# Tuning an antibody Fv against a bacterial NADH dehydrogenase

The landmark of this site was a phenylalanine on a target strand, its backbone hydrogen-bonded to the antibody's CDR-H3 loop. The target was a bacterial NADH dehydrogenase, possibly just one domain of it.

Target sequence: MKKLYVCLGSACHLKGAEKIAKIFEEMIETHGLKDKIILKGSFCLGPCLEAVVIKFEDRIIKNVTPENAKEVFEKEILPLLED

Starting Fv: VH: EVQLVESGGGLVQPGGSLRLSCAASGFTFSEYSMNWVRQAPGKGLEWVGEIKLKALTGTTHYAESVKGRFTISRDDSKNSLYLQMNSLKTEDTAVYYCAREALVEDDGGWIEDGLDPWGQGTTVTVSS VL: DIVMTQTPLSLSVTPGQPASISCKSSQSLVDSDGKTWLNWVLQKPGQSPQRLIYEASNRDSGVPDRFSGSGSGTDFTLKISRVEAEDVGVYYCMQSYAYYTFGQGTKLEIK

Predicted structure:
Amino acid sequence: MKKLYVCLGSACHLKGAEKIAKIFEEMIETHGLKDKIILKGSFCLGPCLEAVVIKFEDRIIKNVTPENAKEVFEKEILPLLED
Amino acid sequence: EVQLVESGGGLVQPGGSLRLSCAASGFTFSEYSMNWVRQAPGKGLEWVGEIKLKALTGTTHYAESVKGRFTISRDDSKNSLYLQMNSLKTEDTAVYYCAREALVEDDGGWIEDGLDPWGQGTTVTVSS
Amino acid sequence: DIVMTQTPLSLSVTPGQPASISCKSSQSLVDSDGKTWLNWVLQKPGQSPQRLIYEASNRDSGVPDRFSGSGSGTDFTLKISRVEAEDVGVYYCMQSYAYYTFGQGTKLEIK
Repeated sequence: MKKLYVCLGSACHLKGAEKIAKIFEEMIETHGLKDKIILKGSFCLGPCLEAVVIKFEDRIIKNVTPENAKEVFEKEILPLLED
Repeated sequence: EVQLVESGGGLVQPGGSLRLSCAASGFTFSEYSMNWVRQAPGKGLEWVGEIKLKALTGTTHYAESVKGRFTISRDDSKNSLYLQMNSLKTEDTAVYYCAREALVEDDGGWIEDGLDPWGQGTTVTVSS
Repeated sequence: DIVMTQTPLSLSVTPGQPASISCKSSQSLVDSDGKTWLNWVLQKPGQSPQRLIYEASNRDSGVPDRFSGSGSGTDFTLKISRVEAEDVGVYYCMQSYAYYTFGQGTKLEIK
């Protein structure tokens, strides 16, 4: 089970962390990944100027927005799910 | 200073329903995911389920043994966590604990992992 | 369904002597980034559970340094270098890799 962290610090909250978390939950459900990915919260994963910050595996992904969250999931997260 | 206090336990017949509450104080309740864990008499600990904080969509996840019968909810304005238990079985007899999803240090930041603290528990007895 | 198996289920120790508790998981608890999702929890008599160890080897705040956790993959150990009277209770390992499951518990007693 892999953990997908969304930063919930003040800067990330202001830049739409809750909306991004919702999009990620929807992607997890629509791709049938509830048994492979757990969405988790984190604080202070990276620079506030590069919010919103997410972490998956050992990777930190910066400048995630509600507008790019689906693309981030498809390009950065789905490819790391191997057998 | 952080406190979790469960209430609402009691004696109930098989097939009955019961609603447990957990009152939180000493921390910002809305910023934490919350969990229920139970302990049958003379037995070990069993995780029941979690509810995520609202910023993580407030979704719930359950152990297979209770899925479809138990519902976790929260009211952040009252600093309260709830467990609605329906279709109760004798094997649901246990002390029920609420537990906060803990934050642990990770690479200069903090991530959700583990359960700390735990409440004192409330006893549910399902018996004819 | 990650099954956690503890041995022994009961342990009786003379004060001042060491104690060792083993925990085995049905699958690896190590993530690809090297983190190990194993916790140790103590339930003292008449009390609620409390966390002792997270990430296999990190002591929680306020936990005495006589407690140490080790292990990787599927095999984990909790050691108490010198058992004291206040150490009595039931010790559980808990995986946090996929939600939570607990071992059966190890009851530690003073003889």

Every structure and binding effect here was computed, not measured. Numbering runs sequentially along each chain and follows no antibody scheme. Each candidate was built on, and compared with, the best design so far, which I call the template.

## 1. Heavy-chain L53P, A55R, L56K and L103I

In CDR-H2, Leu53 rested on target Leu8, Ala55 skimmed the surface, and Leu56 sat against target Leu8, Leu39, Lys40 and Gly41. In CDR-H3, Leu103 met target Phe43.

Predicted binding was far weaker than the template's, and no reliable pose emerged. Putting a charge into Leu56's partly hydrophobic site was a plausible cause, but none of the mutations was isolated.

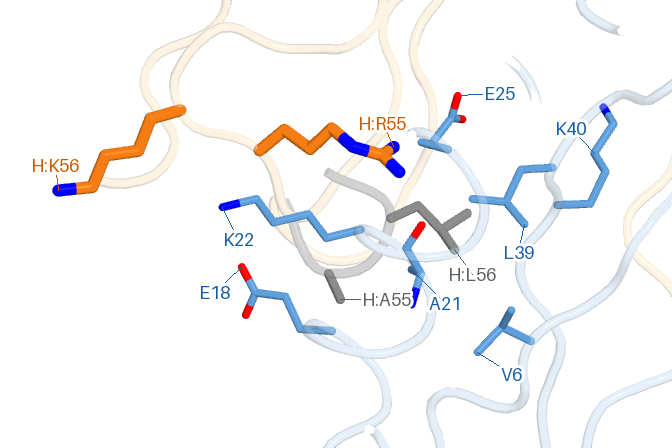
Heavy-chain L56K and A55R laid onto the earlier pose near target Val6, Glu18 and Leu39, with old side chains gray, new ones orange and target residues blue. These views use one predicted model apiece and draw its polar contacts as dashes; a bond that most other predictions lack is treated as absent in the text.

## 2. Heavy-chain D106Y and light-chain S96T

Asp106 in CDR-H3 formed a salt bridge with target Lys55, while the backbone of Ser96 in CDR-L3 hydrogen-bonded to target Lys3.

The modelled hold was about as tight as before, so the template stayed. Tyr106 only grazed Lys55, and Thr96 made no lasting contact. Heavy-chain Asp107 took over the salt bridge, which probably cushioned the loss.

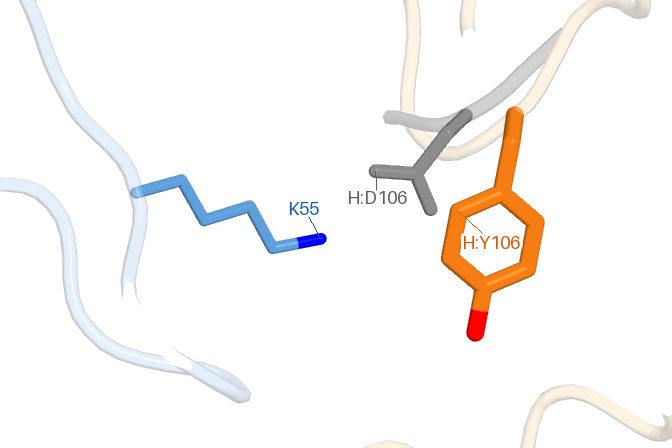
Heavy-chain D106Y beside target Lys55.

## 3. Heavy-chain I111L

Ile111 in CDR-H3 lay against target Tyr5.

Relative to the template, I111L strengthened the predicted association and was carried forward. Leu111 still lay against Tyr5, and heavy-chain Asp106 lost its bridge to target Lys55, so the contacts did not explain the gain. Moving the side-chain branch away from the backbone may have eased the fit.

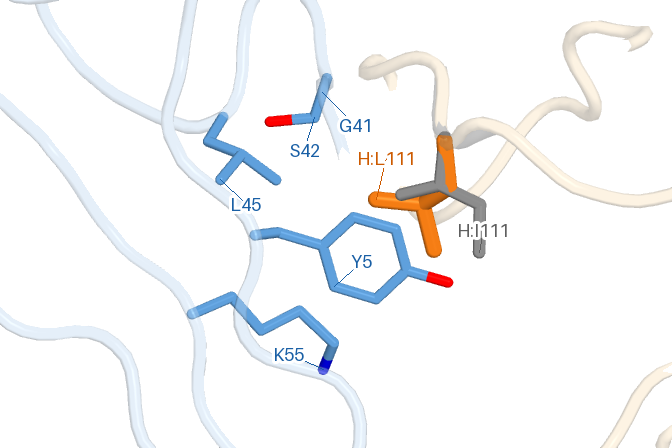
Heavy-chain I111L among target Tyr5, Ser42, Leu45 and Lys55.

## 4. Heavy-chain T59R and E112R

Thr59 in CDR-H2 brushed target Glu25. Glu112 in CDR-H3 gripped the backbone of target Gly41 through both its own backbone and its side chain.

The prediction was weaker binding, and the candidate was dropped. Arg59 gained salt bridges to target Glu25 and Glu29 but approached the like-charged target Lys34. Arg112 lost the side-chain bond to Gly41, and CDR-H2 shed packing on target Leu8, Ala21 and Gly41. The new charge pairs apparently did not cover those costs.

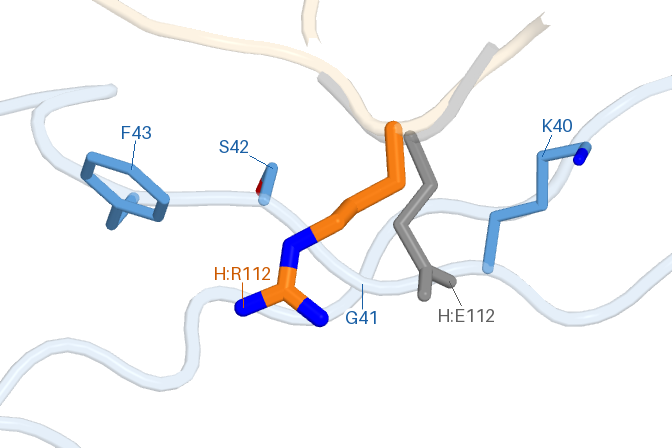
Heavy-chain E112R along target Lys40, Gly41, Ser42 and Phe43.

## 5. Light-chain A98I

Ala98 in CDR-L3 was tucked against target Met1.

The computed hold became far looser, and alanine stayed. With no dependable pose to inspect, my inference is that a bulky, beta-branched side chain did not fit where a methyl group had.

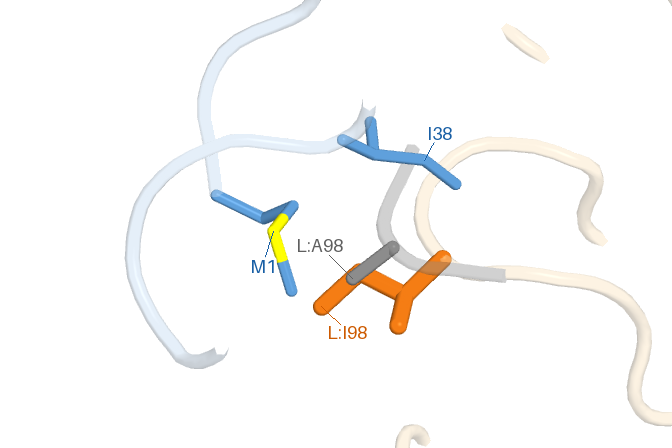
Light-chain A98I near target Met1 and Ile38.

## 6. Heavy-chain A55G and light-chain A98S

Ala55 in CDR-H2 made only glancing contact with target Leu8 and Glu18, while Ala98 in CDR-L3 leaned on target Met1.

Together these mutations strengthened the modelled association and gave a new template. Gly55 remained peripheral and Ser98 kept the Met1 contact. Heavy-chain Leu56 now reached target Val6, and heavy-chain Asp106 regained its bridge to target Lys55. Glycine may have let CDR-H2 settle while serine stayed small enough to fit, though neither could be credited alone.

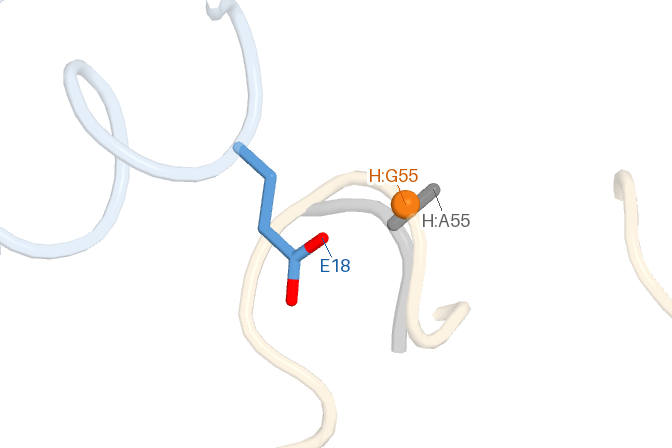
Heavy-chain A55G beside target Glu18.

## 7. Heavy-chain T57G, E101D and L111I with light-chain Y97D

On the heavy chain, Thr57 lay on the target helix at Ala21, Lys22 and Glu25, Glu101 paired with target Lys40, and Leu111 touched target Tyr5 and Lys55. Light-chain Tyr97 packed and hydrogen-bonded with target Met1.

Binding was predicted to weaken, so the template stood. Gly57 gave up most of the helix contact, the shorter Asp101 lost Lys40, and Ile111 kept only Tyr5. Asp97 gained a salt bridge to target Lys3, apparently too little compensation. Undoing the earlier I111L probably contributed.

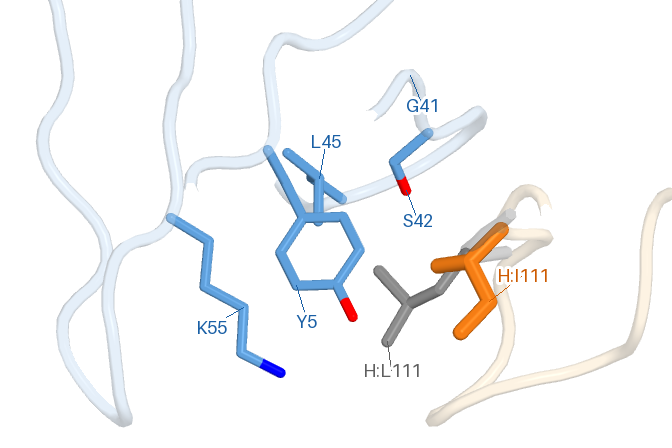
Heavy-chain L111I among target Tyr5, Ser42, Leu45 and Lys55.

## 8. Heavy-chain L56M

Leu56 in CDR-H2 nestled among target Val6, Leu8, Ala21, Leu39, Lys40 and Gly41.

The predicted hold loosened, and leucine was retained. Met56 occupied the same site but lost Val6 and Ala21. Both side chains are hydrophobic, so shape was the likely issue: forked leucine seemed to fill corners that unbranched methionine missed.

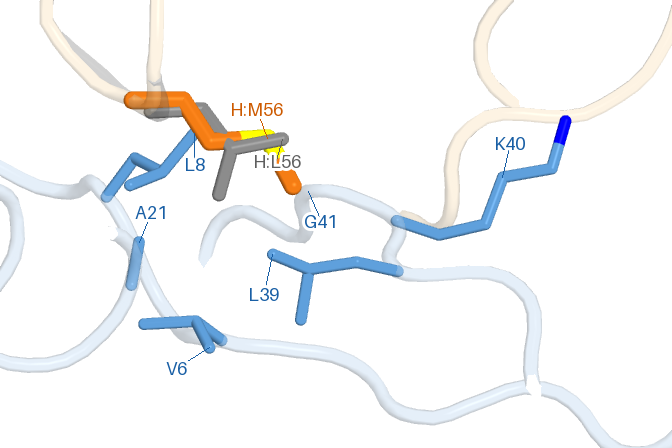
Heavy-chain L56M surrounded by target Val6, Leu8, Ala21 and Leu39.

## 9. Heavy-chain L56F and light-chain S32D

Leu56 filled that same site between target helix and strands, while Ser32 in CDR-L1 hydrogen-bonded to target Glu57.

Relative to the template, the pair greatly weakened the computed association and was discarded. No trustworthy pose resulted. Phenylalanine may have been too large, aspartate may have been repelled by Glu57, or both.

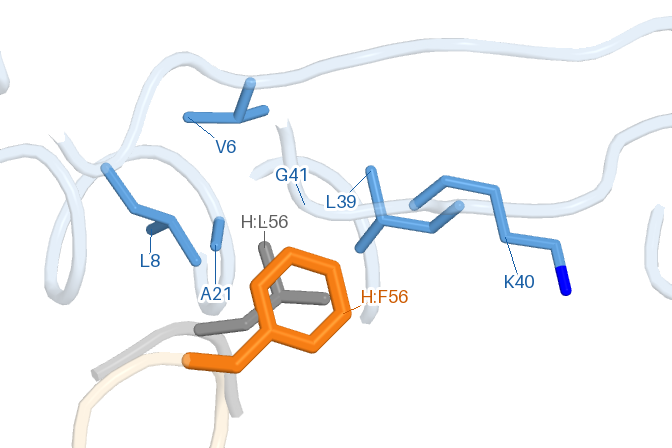
Heavy-chain L56F with target Val6, Leu8, Ala21 and Leu39.

## 10. Light-chain W37F

Trp37 in CDR-L1 pressed against target Lys3.

Predicted binding improved, and this became the template. Phe37 kept the Lys3 contact, as suits an aromatic face beside a long cationic side chain. Light-chain Ser96 lost its backbone bond to Lys3 and nothing new appeared, so the contacts left the gain unexplained. Perhaps the smaller ring was easier to accommodate.

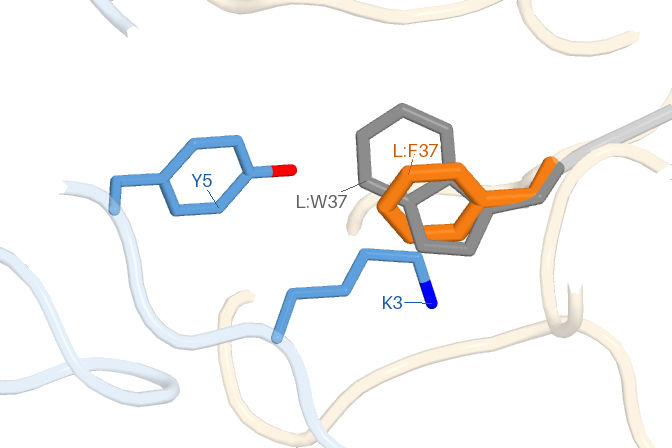
Light-chain W37F beside target Lys3 and Tyr5.

## 11. Heavy-chain G58R, G109F and W110L with light-chain K35R

In CDR-H3, Gly109 hardly reached target Phe43 and Cys44, and Trp110 paired backbone to backbone with Phe43. Gly58 in CDR-H2 and Lys35 in CDR-L1 had no persistent target contact.

The modelled hold tightened, and all four mutations entered the template. Phe109 covered a hydrophobic patch of target Cys44, Val53 and Ile60. Leu110 kept the backbone bond and added packing on target Leu45, which heavy-chain Glu105 and Gly108 also engaged. Arg35 hydrogen-bonded to target Tyr5, while Arg58 found no steady partner. The added burial plausibly outweighed some lost CDR-H2 contact with the helix, but the credit belonged to the set.

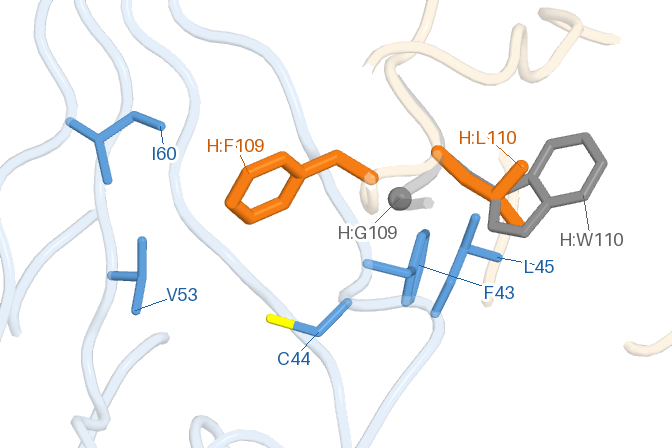
Heavy-chain G109F and W110L with target Phe43, Cys44, Leu45, Val53 and Ile60.

## 12. Heavy-chain G108E and light-chain Y97E

Both residues used their backbones: Gly108 in CDR-H3 bonded to target Leu45, and Tyr97 in CDR-L3 to target Lys3.

The mutations did not appreciably alter the predicted association and were not kept. Both bonds survived, and Glu97 added a salt bridge to Lys3 and a hydrogen bond to the backbone of target Met1. The cost of stripping water from the charges may have cancelled that benefit.

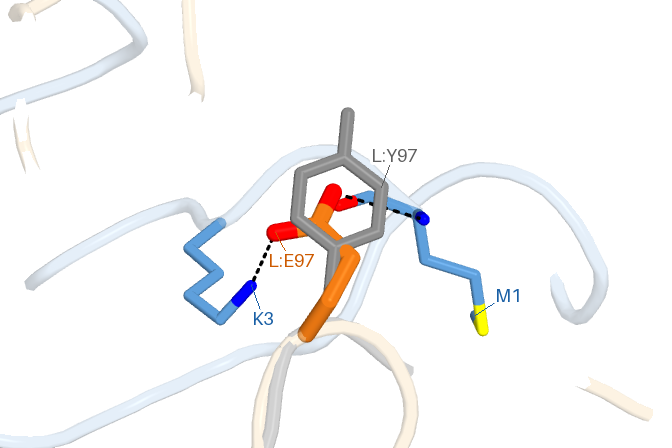
Light-chain Y97E beside target Met1 and Lys3.

## 13. Heavy-chain K54N and light-chain F37L

Lys54 in CDR-H2 just brushed target Glu18, and Phe37 in CDR-L1 rested on target Lys3.

Computed binding fell far below the template's, with no credible pose, and the pair was dropped. Losing the aromatic face at Lys3 could have been responsible, as could losing a positive charge near Glu18.

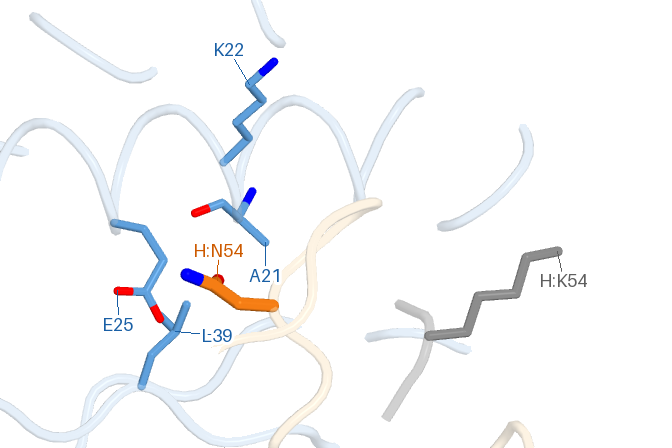
Heavy-chain K54N laid onto the earlier pose, with target Ala21, Lys22, Glu25 and Leu39.

## 14. Heavy-chain E101K and light-chain R35K

Glu101 in CDR-H3 formed a salt bridge with target Lys40, and Arg35 in CDR-L1 hydrogen-bonded to target Tyr5.

The expected hold was far looser, so the template remained. Lys101 placed a positive charge beside Lys40, and Lys35 let go of Tyr5. Turning attraction into repulsion looked like the larger problem, although it was not tested separately.

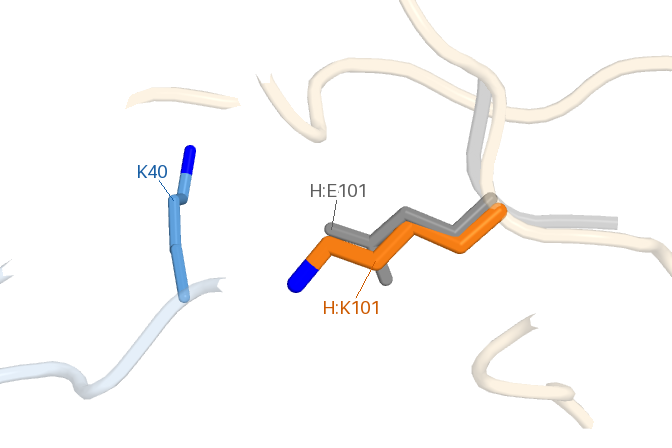
Heavy-chain E101K beside target Lys40.

## 15. Heavy-chain L53Y

Leu53 in CDR-H2 made a hydrophobic contact with target Leu8.

Relative to the template, L53Y weakened the modelled association and was set aside. Tyr53 still touched Leu8, so the contacts offered no clear explanation. A rigid ring with a polar tip may have matched this aliphatic surface less well.

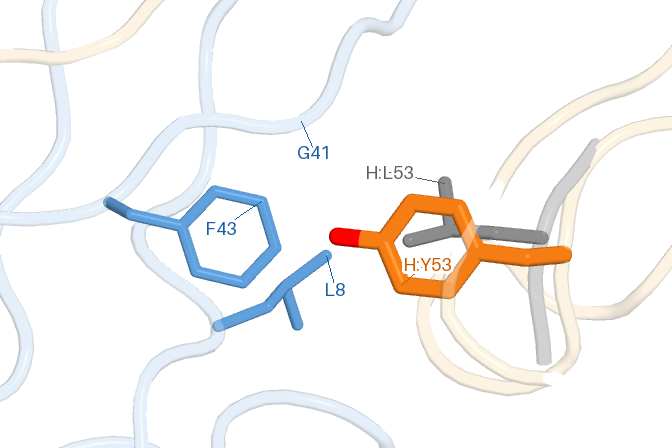
Heavy-chain L53Y near target Leu8, Gly41 and Phe43.

## 16. Light-chain Y99K

Tyr99 in CDR-L3 spanned target Met1 and Ile38.

The prediction was reduced binding, and tyrosine stayed. Lys99 kept Met1 but lost Ile38, which heavy-chain Lys52 and His61 contacted instead. A broad ring probably covered these nonpolar residues better than a slender, charged chain.

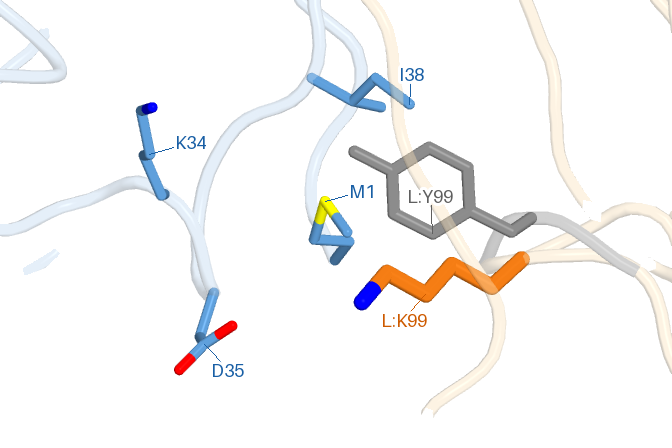
Light-chain Y99K with target Met1, Lys34, Asp35 and Ile38.

## 17. Heavy-chain F109Y

Phe109 in CDR-H3 lay across target Cys44, Val53 and Ile60.

The computed hold was neither noticeably tighter nor looser, so phenylalanine remained. Tyr109 touched the same residues, suggesting that the ring did the work and the hydroxyl was merely tolerated.

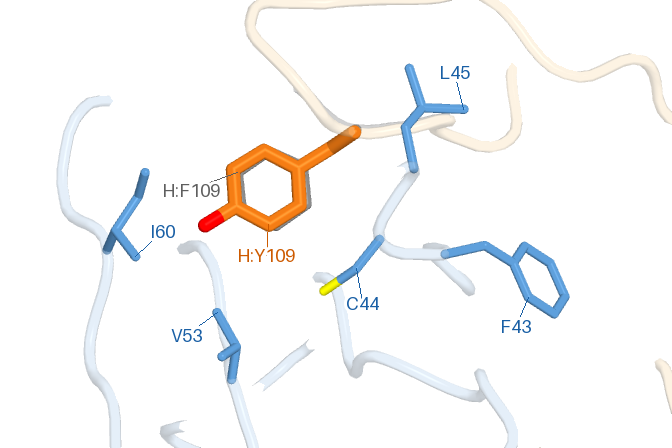
Heavy-chain F109Y against target Cys44, Val53 and Ile60.

## 18. Light-chain F37W

Phe37 sat against target Lys3, and this mutation restored the starting tryptophan.

It weakened the predicted association relative to the template and was not adopted. Trp37 still met Lys3, and light-chain Ser96 recovered its backbone bond there, but light-chain Arg35 lost target Tyr5. That loss was unlikely to be the whole story, since phenylalanine had been preferred before Arg35 arrived. Crowding by the larger ring would fit both results.

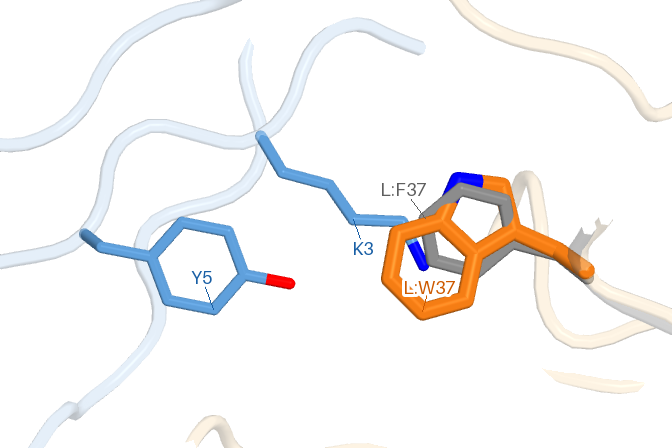
Light-chain F37W beside target Lys3 and Tyr5.

## What this target wants from a binder

The best design was candidate 11, predicted to bind far better than the start and with a confidently modelled interface. It carried heavy-chain A55G, G58R, G109F, W110L and I111L, plus light-chain K35R, W37F and A98S.

Final Fv: VH: EVQLVESGGGLVQPGGSLRLSCAASGFTFSEYSMNWVRQAPGKGLEWVGEIKLKGLTRTTHYAESVKGRFTISRDDSKNSLYLQMNSLKTEDTAVYYCAREALVEDDGFLLEDGLDPWGQGTTVTVSS VL: DIVMTQTPLSLSVTPGQPASISCKSSQSLVDSDGRTFLNWVLQKPGQSPQRLIYEASNRDSGVPDRFSGSGSGTDFTLKISRVEAEDVGVYYCMQSYSYYTFGQGTKLEIK

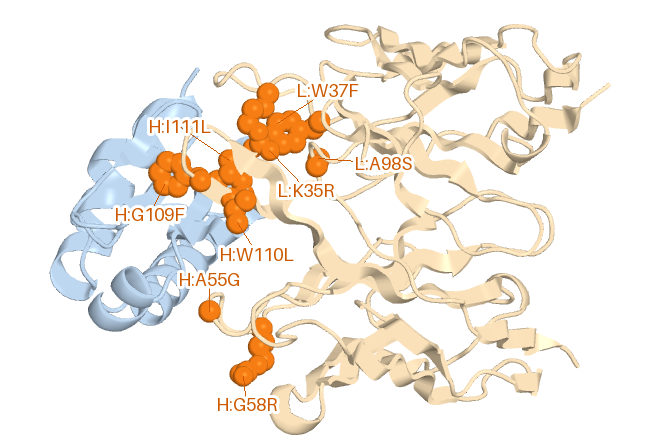
The whole final complex, with the target pale blue, the binder pale orange and side chains that differ from the start as orange spheres.

The predictions favored a CDR-H3 that paired its backbone with target Gly41, Phe43 and Leu45 and laid hydrophobic side chains alongside. That meant leucine at heavy-chain 111 against target Tyr5, and phenylalanine or tyrosine at 109 over target Cys44, Val53 and Ile60. Combined mutations also argued for keeping heavy-chain Glu101 opposite target Lys40, and heavy-chain Glu112 at target Gly41. In CDR-H2, leucines at 53 and 56 suited the surface around target Leu8.

On the light chain, the models preferred phenylalanine at 37 against target Lys3, a small residue at 98, and tyrosine at 99 over target Met1 and Ile38. Arginine at 35 reached target Tyr5, though its effect was never isolated.

The predictions argued against a positive charge facing target Lys40, extra bulk at light-chain 37 or 98, and reshaping the CDR-H2 leucines. Added salt bridges were no guarantee of a gain, so nonpolar fit and backbone pairing looked like the things to secure first.